# Designing a nanobody against a bacterial toxin

The target is a bacterial toxin: MAFYWNEDKNKQLKNQRAISFERIVVAIEEGHLIDVFENPNKEKYQNQLIMIVDIDGYAVCVPCVKEDNGDYFLKTLFPSRKYTKVYDLGGNK

The starting nanobody, numbered sequentially along its chain: EVQLVESGGRLVRTGGSLRLSCAASGFTVDDYSMGWFRQAPGKEREVVAAIFPFTDITWHADFVKGRFTISRDNAKNTVYLQMNSLKPEDTAVYYCAASRPARGPGFRRFAYWGQGTQVTVSS

All structures and binding effects here come from computation, not measurement.

## Trial 1

Problem: Binder Asp56 grazes target Met1 and Tyr72, and binder Gly106 grazes target Asp35, Val86 and Tyr87. Would D56H with G106I hurt the binder's grip?

Solution: Yes, predicted binding weakens. Both new residues make only faint contact, and binder Pro105 leaves target Phe37. Either substitution could be responsible.

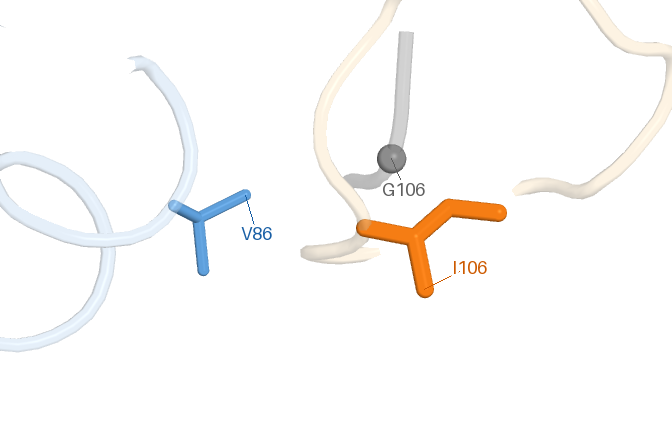
G106I near target Val86, with the old residue gray, the new one orange and the target blue. Each close-up shows one of several predicted models, with close polar atoms joined by dashes; the discussion ignores those that don't recur across predictions.

## Trial 2

Problem: In the binder's CDR2 loop, Phe52 rests on target Leu33, Ile34 and Asp35. Is F52E bad news for binding?

Solution: Yes, the prediction is very bad news. No reliable complex emerges, perhaps because glutamate brings negative charge beside target Asp35.

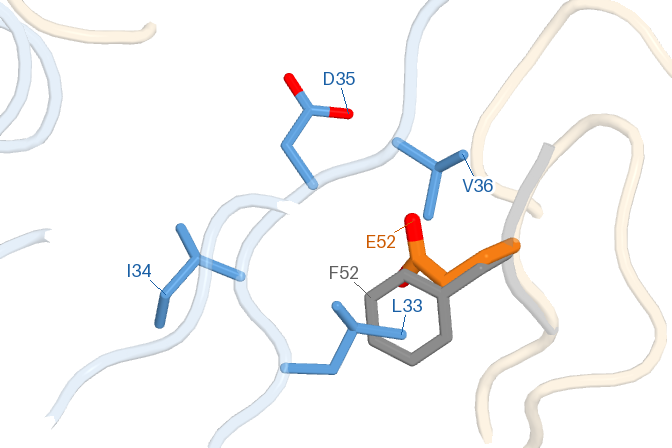
F52E overlaid on the parent's pose, beside target Leu33 to Val36.

## Trial 3

Problem: Binder Phe54 lies against target Phe37, Glu38 and Leu49, while binder Gly106 skims target Asp35, Val86 and Tyr87. Does F54T with G106A increase binding, decrease it or leave it unchanged?

Solution: Predicted binding decreases sharply, with no dependable placement. Threonine may be too small to replace the ring, though its effect is not isolated.

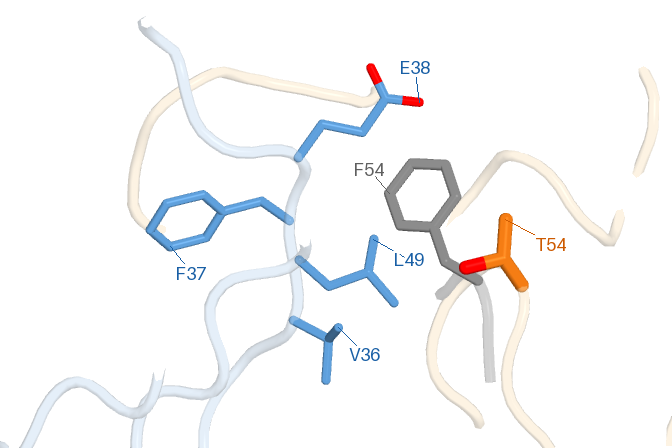
F54T with target Val36, Phe37, Glu38 and Leu49.

## Trial 4

Problem: Binder Ile57 nestles among target Met1, Ile28, Leu33 and Met51, and binder Arg108 brushes target Tyr87. What is the effect of I57Y with R108K?

Solution: Negative, and strongly so in the model. The binder finds no convincing position, possibly because tyrosine crowds this hydrophobic patch.

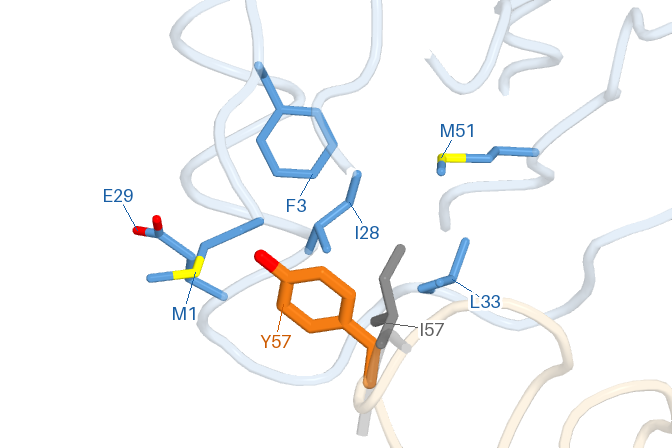
I57Y among target Met1, Ile28, Leu33 and Met51.

## Trial 5

Problem: Binder Pro53 sits on target Val36, binder Ala102 sits on target Phe37, and binder Phe107 grazes target Asp35. Would P53A, A102G and F107R together loosen the grip?

Solution: No, predicted binding improves, and this becomes the parent sequence. Binder Ala53 and Arg107 only brush target Val36 and Val86, respectively, and the glycine has no steady partner. These contacts do not explain the gain.

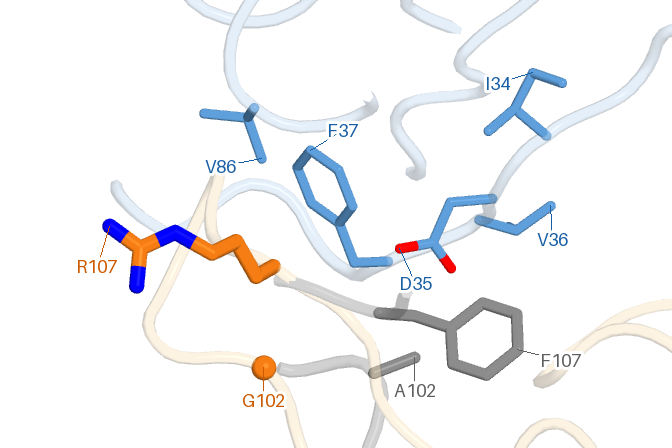
A102G and F107R with target Ile34 to Phe37 and Val86.

## Trial 6

Problem: Binder Phe54 meets target Phe37, Glu38 and Leu49; binder Thr55, target Val36 and Tyr72; and binder Pro105, target Phe37 and Tyr83. Is combining F54H, T55L and P105L bad news?

Solution: Yes, binding is predicted to suffer greatly. No trustworthy complex forms. A more polar ring or a bulkier neighbor could disrupt CDR2, but the effects cannot be separated.

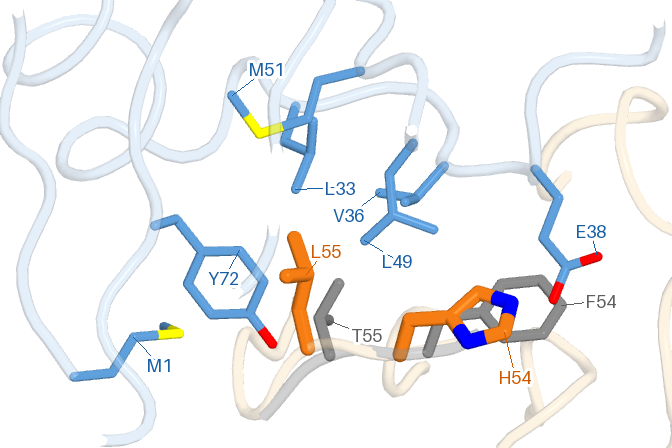
F54H and T55L near target Val36, Glu38, Leu49 and Tyr72.

## Trial 7

Problem: Binder Phe52 spans target Leu33 to Val36, binder Pro105 meets target Phe37 and Tyr83, and binder Arg107 skims target Val86. How would you classify binding after F52I, P105R and R107Q?

Solution: Greatly decreased, by prediction. The isoleucine misses target Ile34, and neither new CDR3 residue holds a contact. The backbone of binder Phe54 gains hydrogen bonds to target Lys66 and Tyr72, but binder Thr55 and Asp56 lose their hold on that tyrosine, suggesting an unfavorable shift of CDR2.

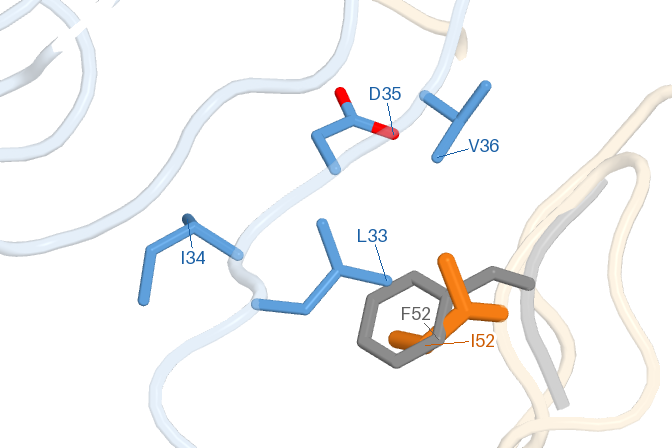
F52I against target Leu33 to Val36.

## Trial 8

Problem: Binder Ile57 touches target Met1, Ile28, Leu33 and Met51, and binder Pro105 touches target Phe37 and Tyr83. Briefly, what is the effect of I57W with P105V?

Solution: The computed effect is strongly negative. No reliable arrangement appears; tryptophan, like tyrosine, may be too large here.

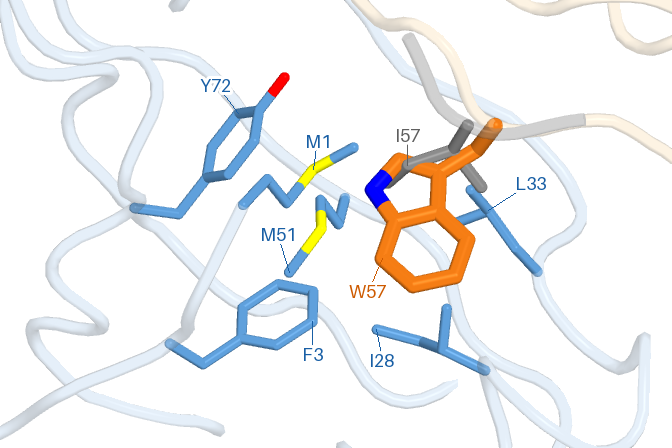
I57W among target Met1, Ile28, Leu33 and Met51.

## Trial 9

Problem: Binder Phe52 covers target Leu33 to Val36. Would F52H hurt the grip?

Solution: Yes, modelled binding weakens. Histidine stays on target Leu33 and hydrogen-bonds to its backbone but gives up the remaining packing, and binder Ile57 loses target Met51. The bond apparently fails to repay those losses.

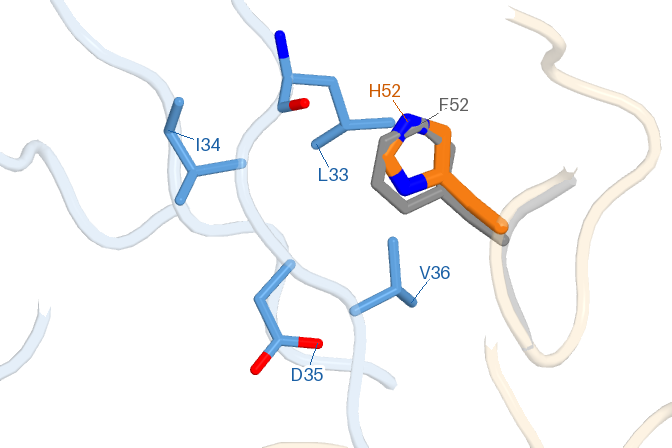
F52H beside target Leu33 to Val36.

## Trial 10

Problem: Binder Ile57 reaches target Met1, Ile28, Leu33 and Met51. May I ask whether I57L is bad news?

Solution: Yes, it is bad news for predicted binding. Leucine keeps only target Met1 and Leu33, and the backbone of binder Asp56 loses its hydrogen bond to target Tyr72. These side chains are isomers, so shape probably matters.

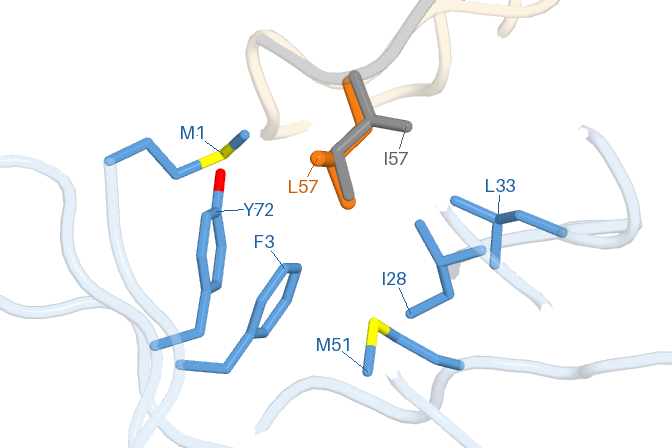
I57L with target Met1, Ile28, Leu33, Met51 and Tyr72.

## Trial 11

Problem: Binder Pro105 leans on target Phe37 and Tyr83, while binder Arg103 and Arg108 lack steady partners. Is binding increased, decreased or unchanged by R103N, P105V and R108G?

Solution: About unchanged in the model, so the parent sequence stays. None of the new residues engages the target steadily, but binder Asp56 gains a salt bridge to target Lys66, possibly offsetting the lost proline contacts.

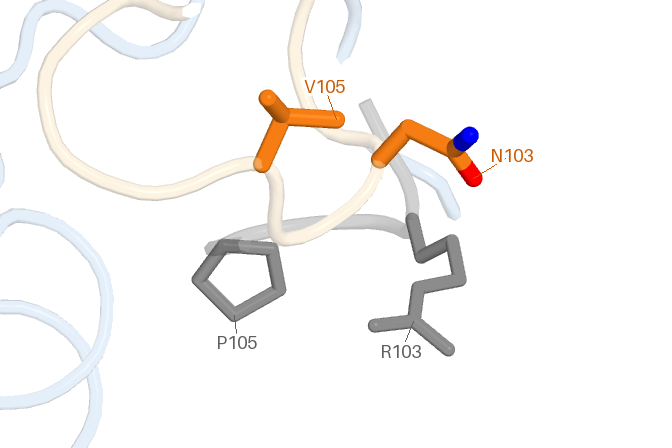
P105V and R103N, with the parent overlaid on the new pose.

## Trial 12

Problem: Binder Phe52 lies along target Leu33 to Val36, binder Thr55 meets target Val36 and Tyr72, and binder Gly104 has no lasting contact. In short, what is the effect of F52L, T55R and G104D?

Solution: Strongly negative, as computed. No credible complex emerges. Arginine may overfill the threonine's space, though any of these substitutions could contribute.

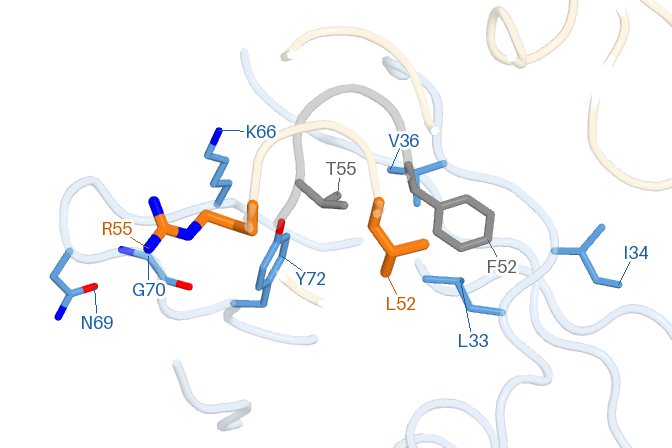
T55R and F52L near target Leu33, Val36, Lys66 and Tyr72.

## Trial 13

Problem: Binder Arg108 has no stable target contact. Would R108G alone hurt the grip?

Solution: No, predicted binding holds roughly steady, and the parent sequence is kept. Glycine also lacks a partner, so little seems at stake in this pose.

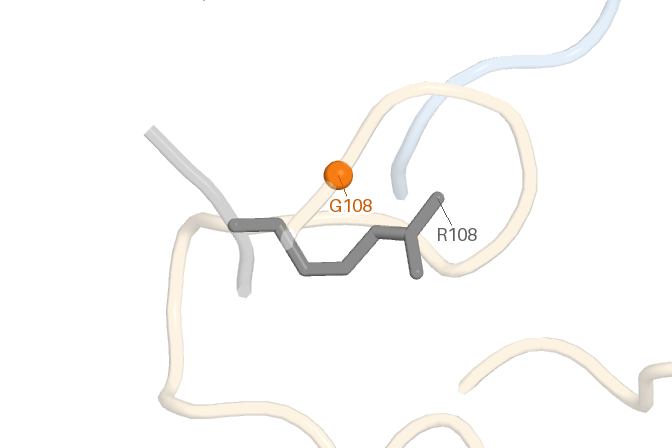
R108G, with the parent overlaid on the new pose.

## Trial 14

Problem: Binder Phe52 presses against target Leu33 to Val36. Is F52S bad news?

Solution: Yes, very bad news for expected binding. The model cannot place the binder reliably. Small, polar serine probably sacrifices packing that nothing else in this parent sequence replaces.

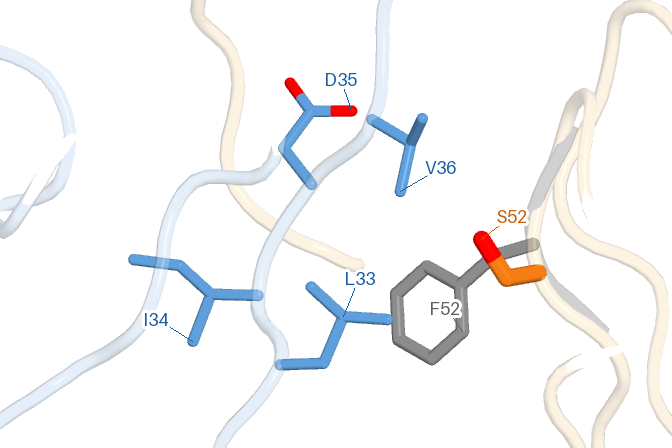
F52S beside target Leu33 to Val36.

## Trial 15

Problem: Binder Thr55 fits against target Val36 and Tyr72. How would you classify binding after T55Y?

Solution: Sharply decreased, by prediction. No convincing complex results, suggesting too little room for a large ring.

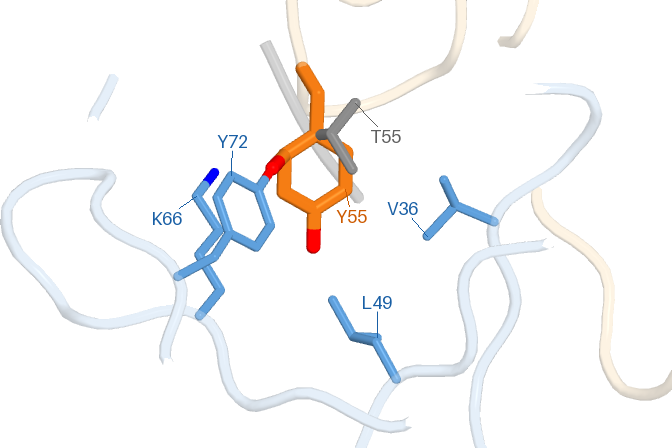
T55Y with target Val36, Leu49, Lys66 and Tyr72.

## Trial 16

Problem: In CDR1, binder Ser33 just reaches target Asp35. What is the effect of S33N?

Solution: Positive in the model, making this the parent sequence. Asparagine hydrogen-bonds to target Asp35, probably thanks to its longer reach. Binder Arg107 gains hydrogen bonds to the backbone of target Leu33 and Ile34, and binder Arg108 to that of target Tyr87, although binder Ile57 leaves target Ile28 and Met51.

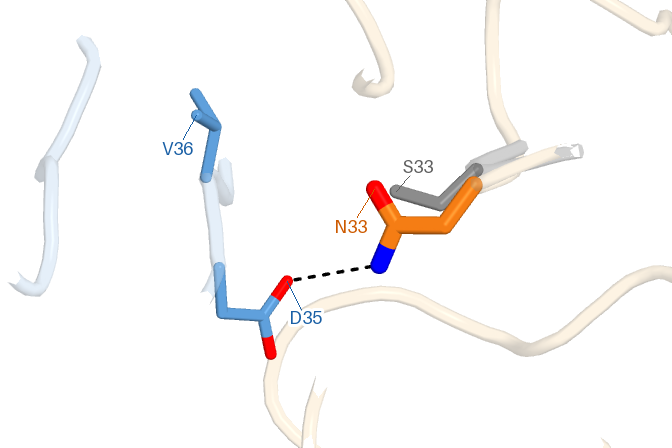
S33N with target Asp35 and Val36.

## Trial 17

Problem: Binder Phe52 covers target Leu33 to Val36, and binder Pro101, in CDR3, rests on target Phe37. Would F52A with P101S hurt the grip?

Solution: No, predicted binding improves, and this becomes the parent sequence. Alanine only grazes the target, while serine hydrogen-bonds to the backbone of target Val36. Binder Ile57 settles against target Tyr72, and binder Arg107 and Arg108 against target Ile34. The growing hydrogen-bond network may make the ring dispensable, but neither substitution is tested alone.

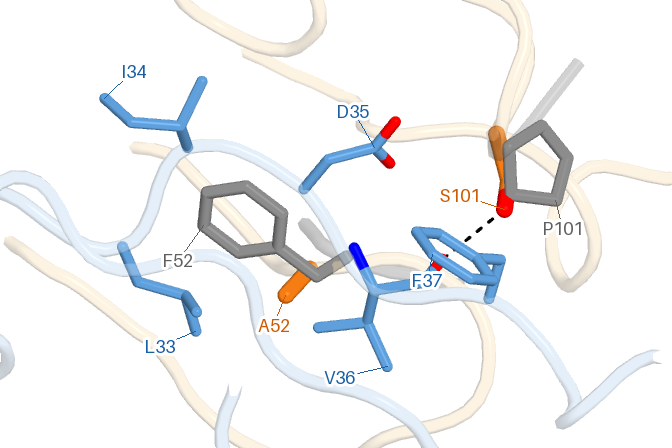
F52A and P101S along target Leu33 to Phe37.

## Trial 18

Problem: Binder Arg100 brushes target Asp35, binder Gly106 skims target Ile34, Asp35 and Tyr87, and binder Arg108 lies on target Ile34 and Leu89. Is combining R100E, G106R and R108F bad news?

Solution: Yes, predicted binding falls steeply. Glutamate has no steady partner, the new arginine touches only lightly, and phenylalanine lies on target Tyr87. Binder Arg107 loses its hydrogen bonds to target Leu33 and Ile34, which likely loosens CDR3.

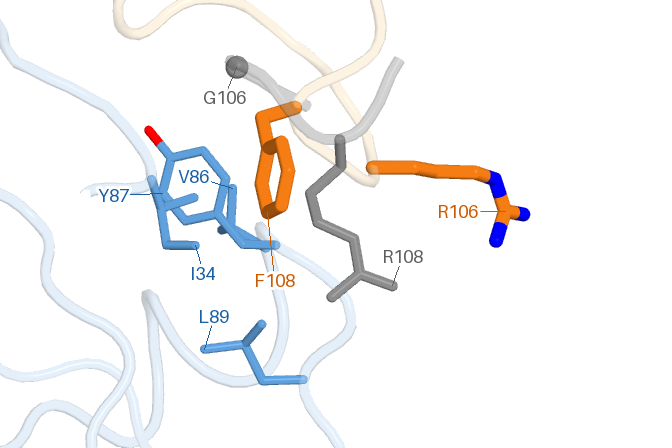
R108F and G106R near target Ile34, Val86, Tyr87 and Leu89, with the parent overlaid on the new pose.

## What this target wants

The best design comes from trial 17. It carries S33N, F52A, P53A, P101S, A102G and F107R, and is predicted to bind far better than the start, with a confidently modelled interface.

Its sequence: EVQLVESGGRLVRTGGSLRLSCAASGFTVDDYNMGWFRQAPGKEREVVAAIAAFTDITWHADFVKGRFTISRDNAKNTVYLQMNSLKPEDTAVYYCAASRSGRGPGRRRFAYWGQGTQVTVSS

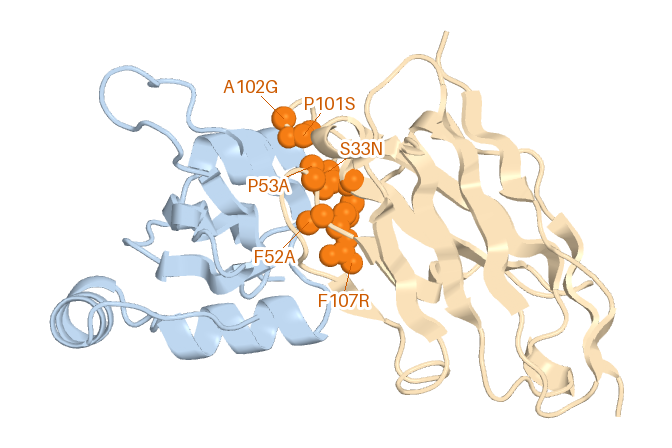
The final complex, with the target pale blue, the binder pale orange and substituted side chains as orange spheres.

The predictions favor a closely fitted CDR2: aromatic Phe54 against target Val36 to Glu38 and Leu49, compact Thr55 against target Val36 and Tyr72, and branched Ile57 against target Met1, Phe3, Leu33 and Tyr72. Binder Asp56 pairs with target Lys66, and binder Trp59 covers target Gly31.

They also favor hydrogen bonds along target Leu33 to Val36, supplied by binder Asn33, Ser101, Arg107 and the Gly102 backbone, with binder Arg108 lying on target Ile34 and Leu89. Alanine suits binder position 52 alongside this network, although every earlier variant lacking the phenylalanine fares worse.

The modelled results advise against bulky residues at binder positions 55 and 57 and negative charge facing target Asp35. More tentatively, since the substitutions come in groups, they discourage replacing binder Phe54 or disturbing the hydrogen bonds of binder Arg107.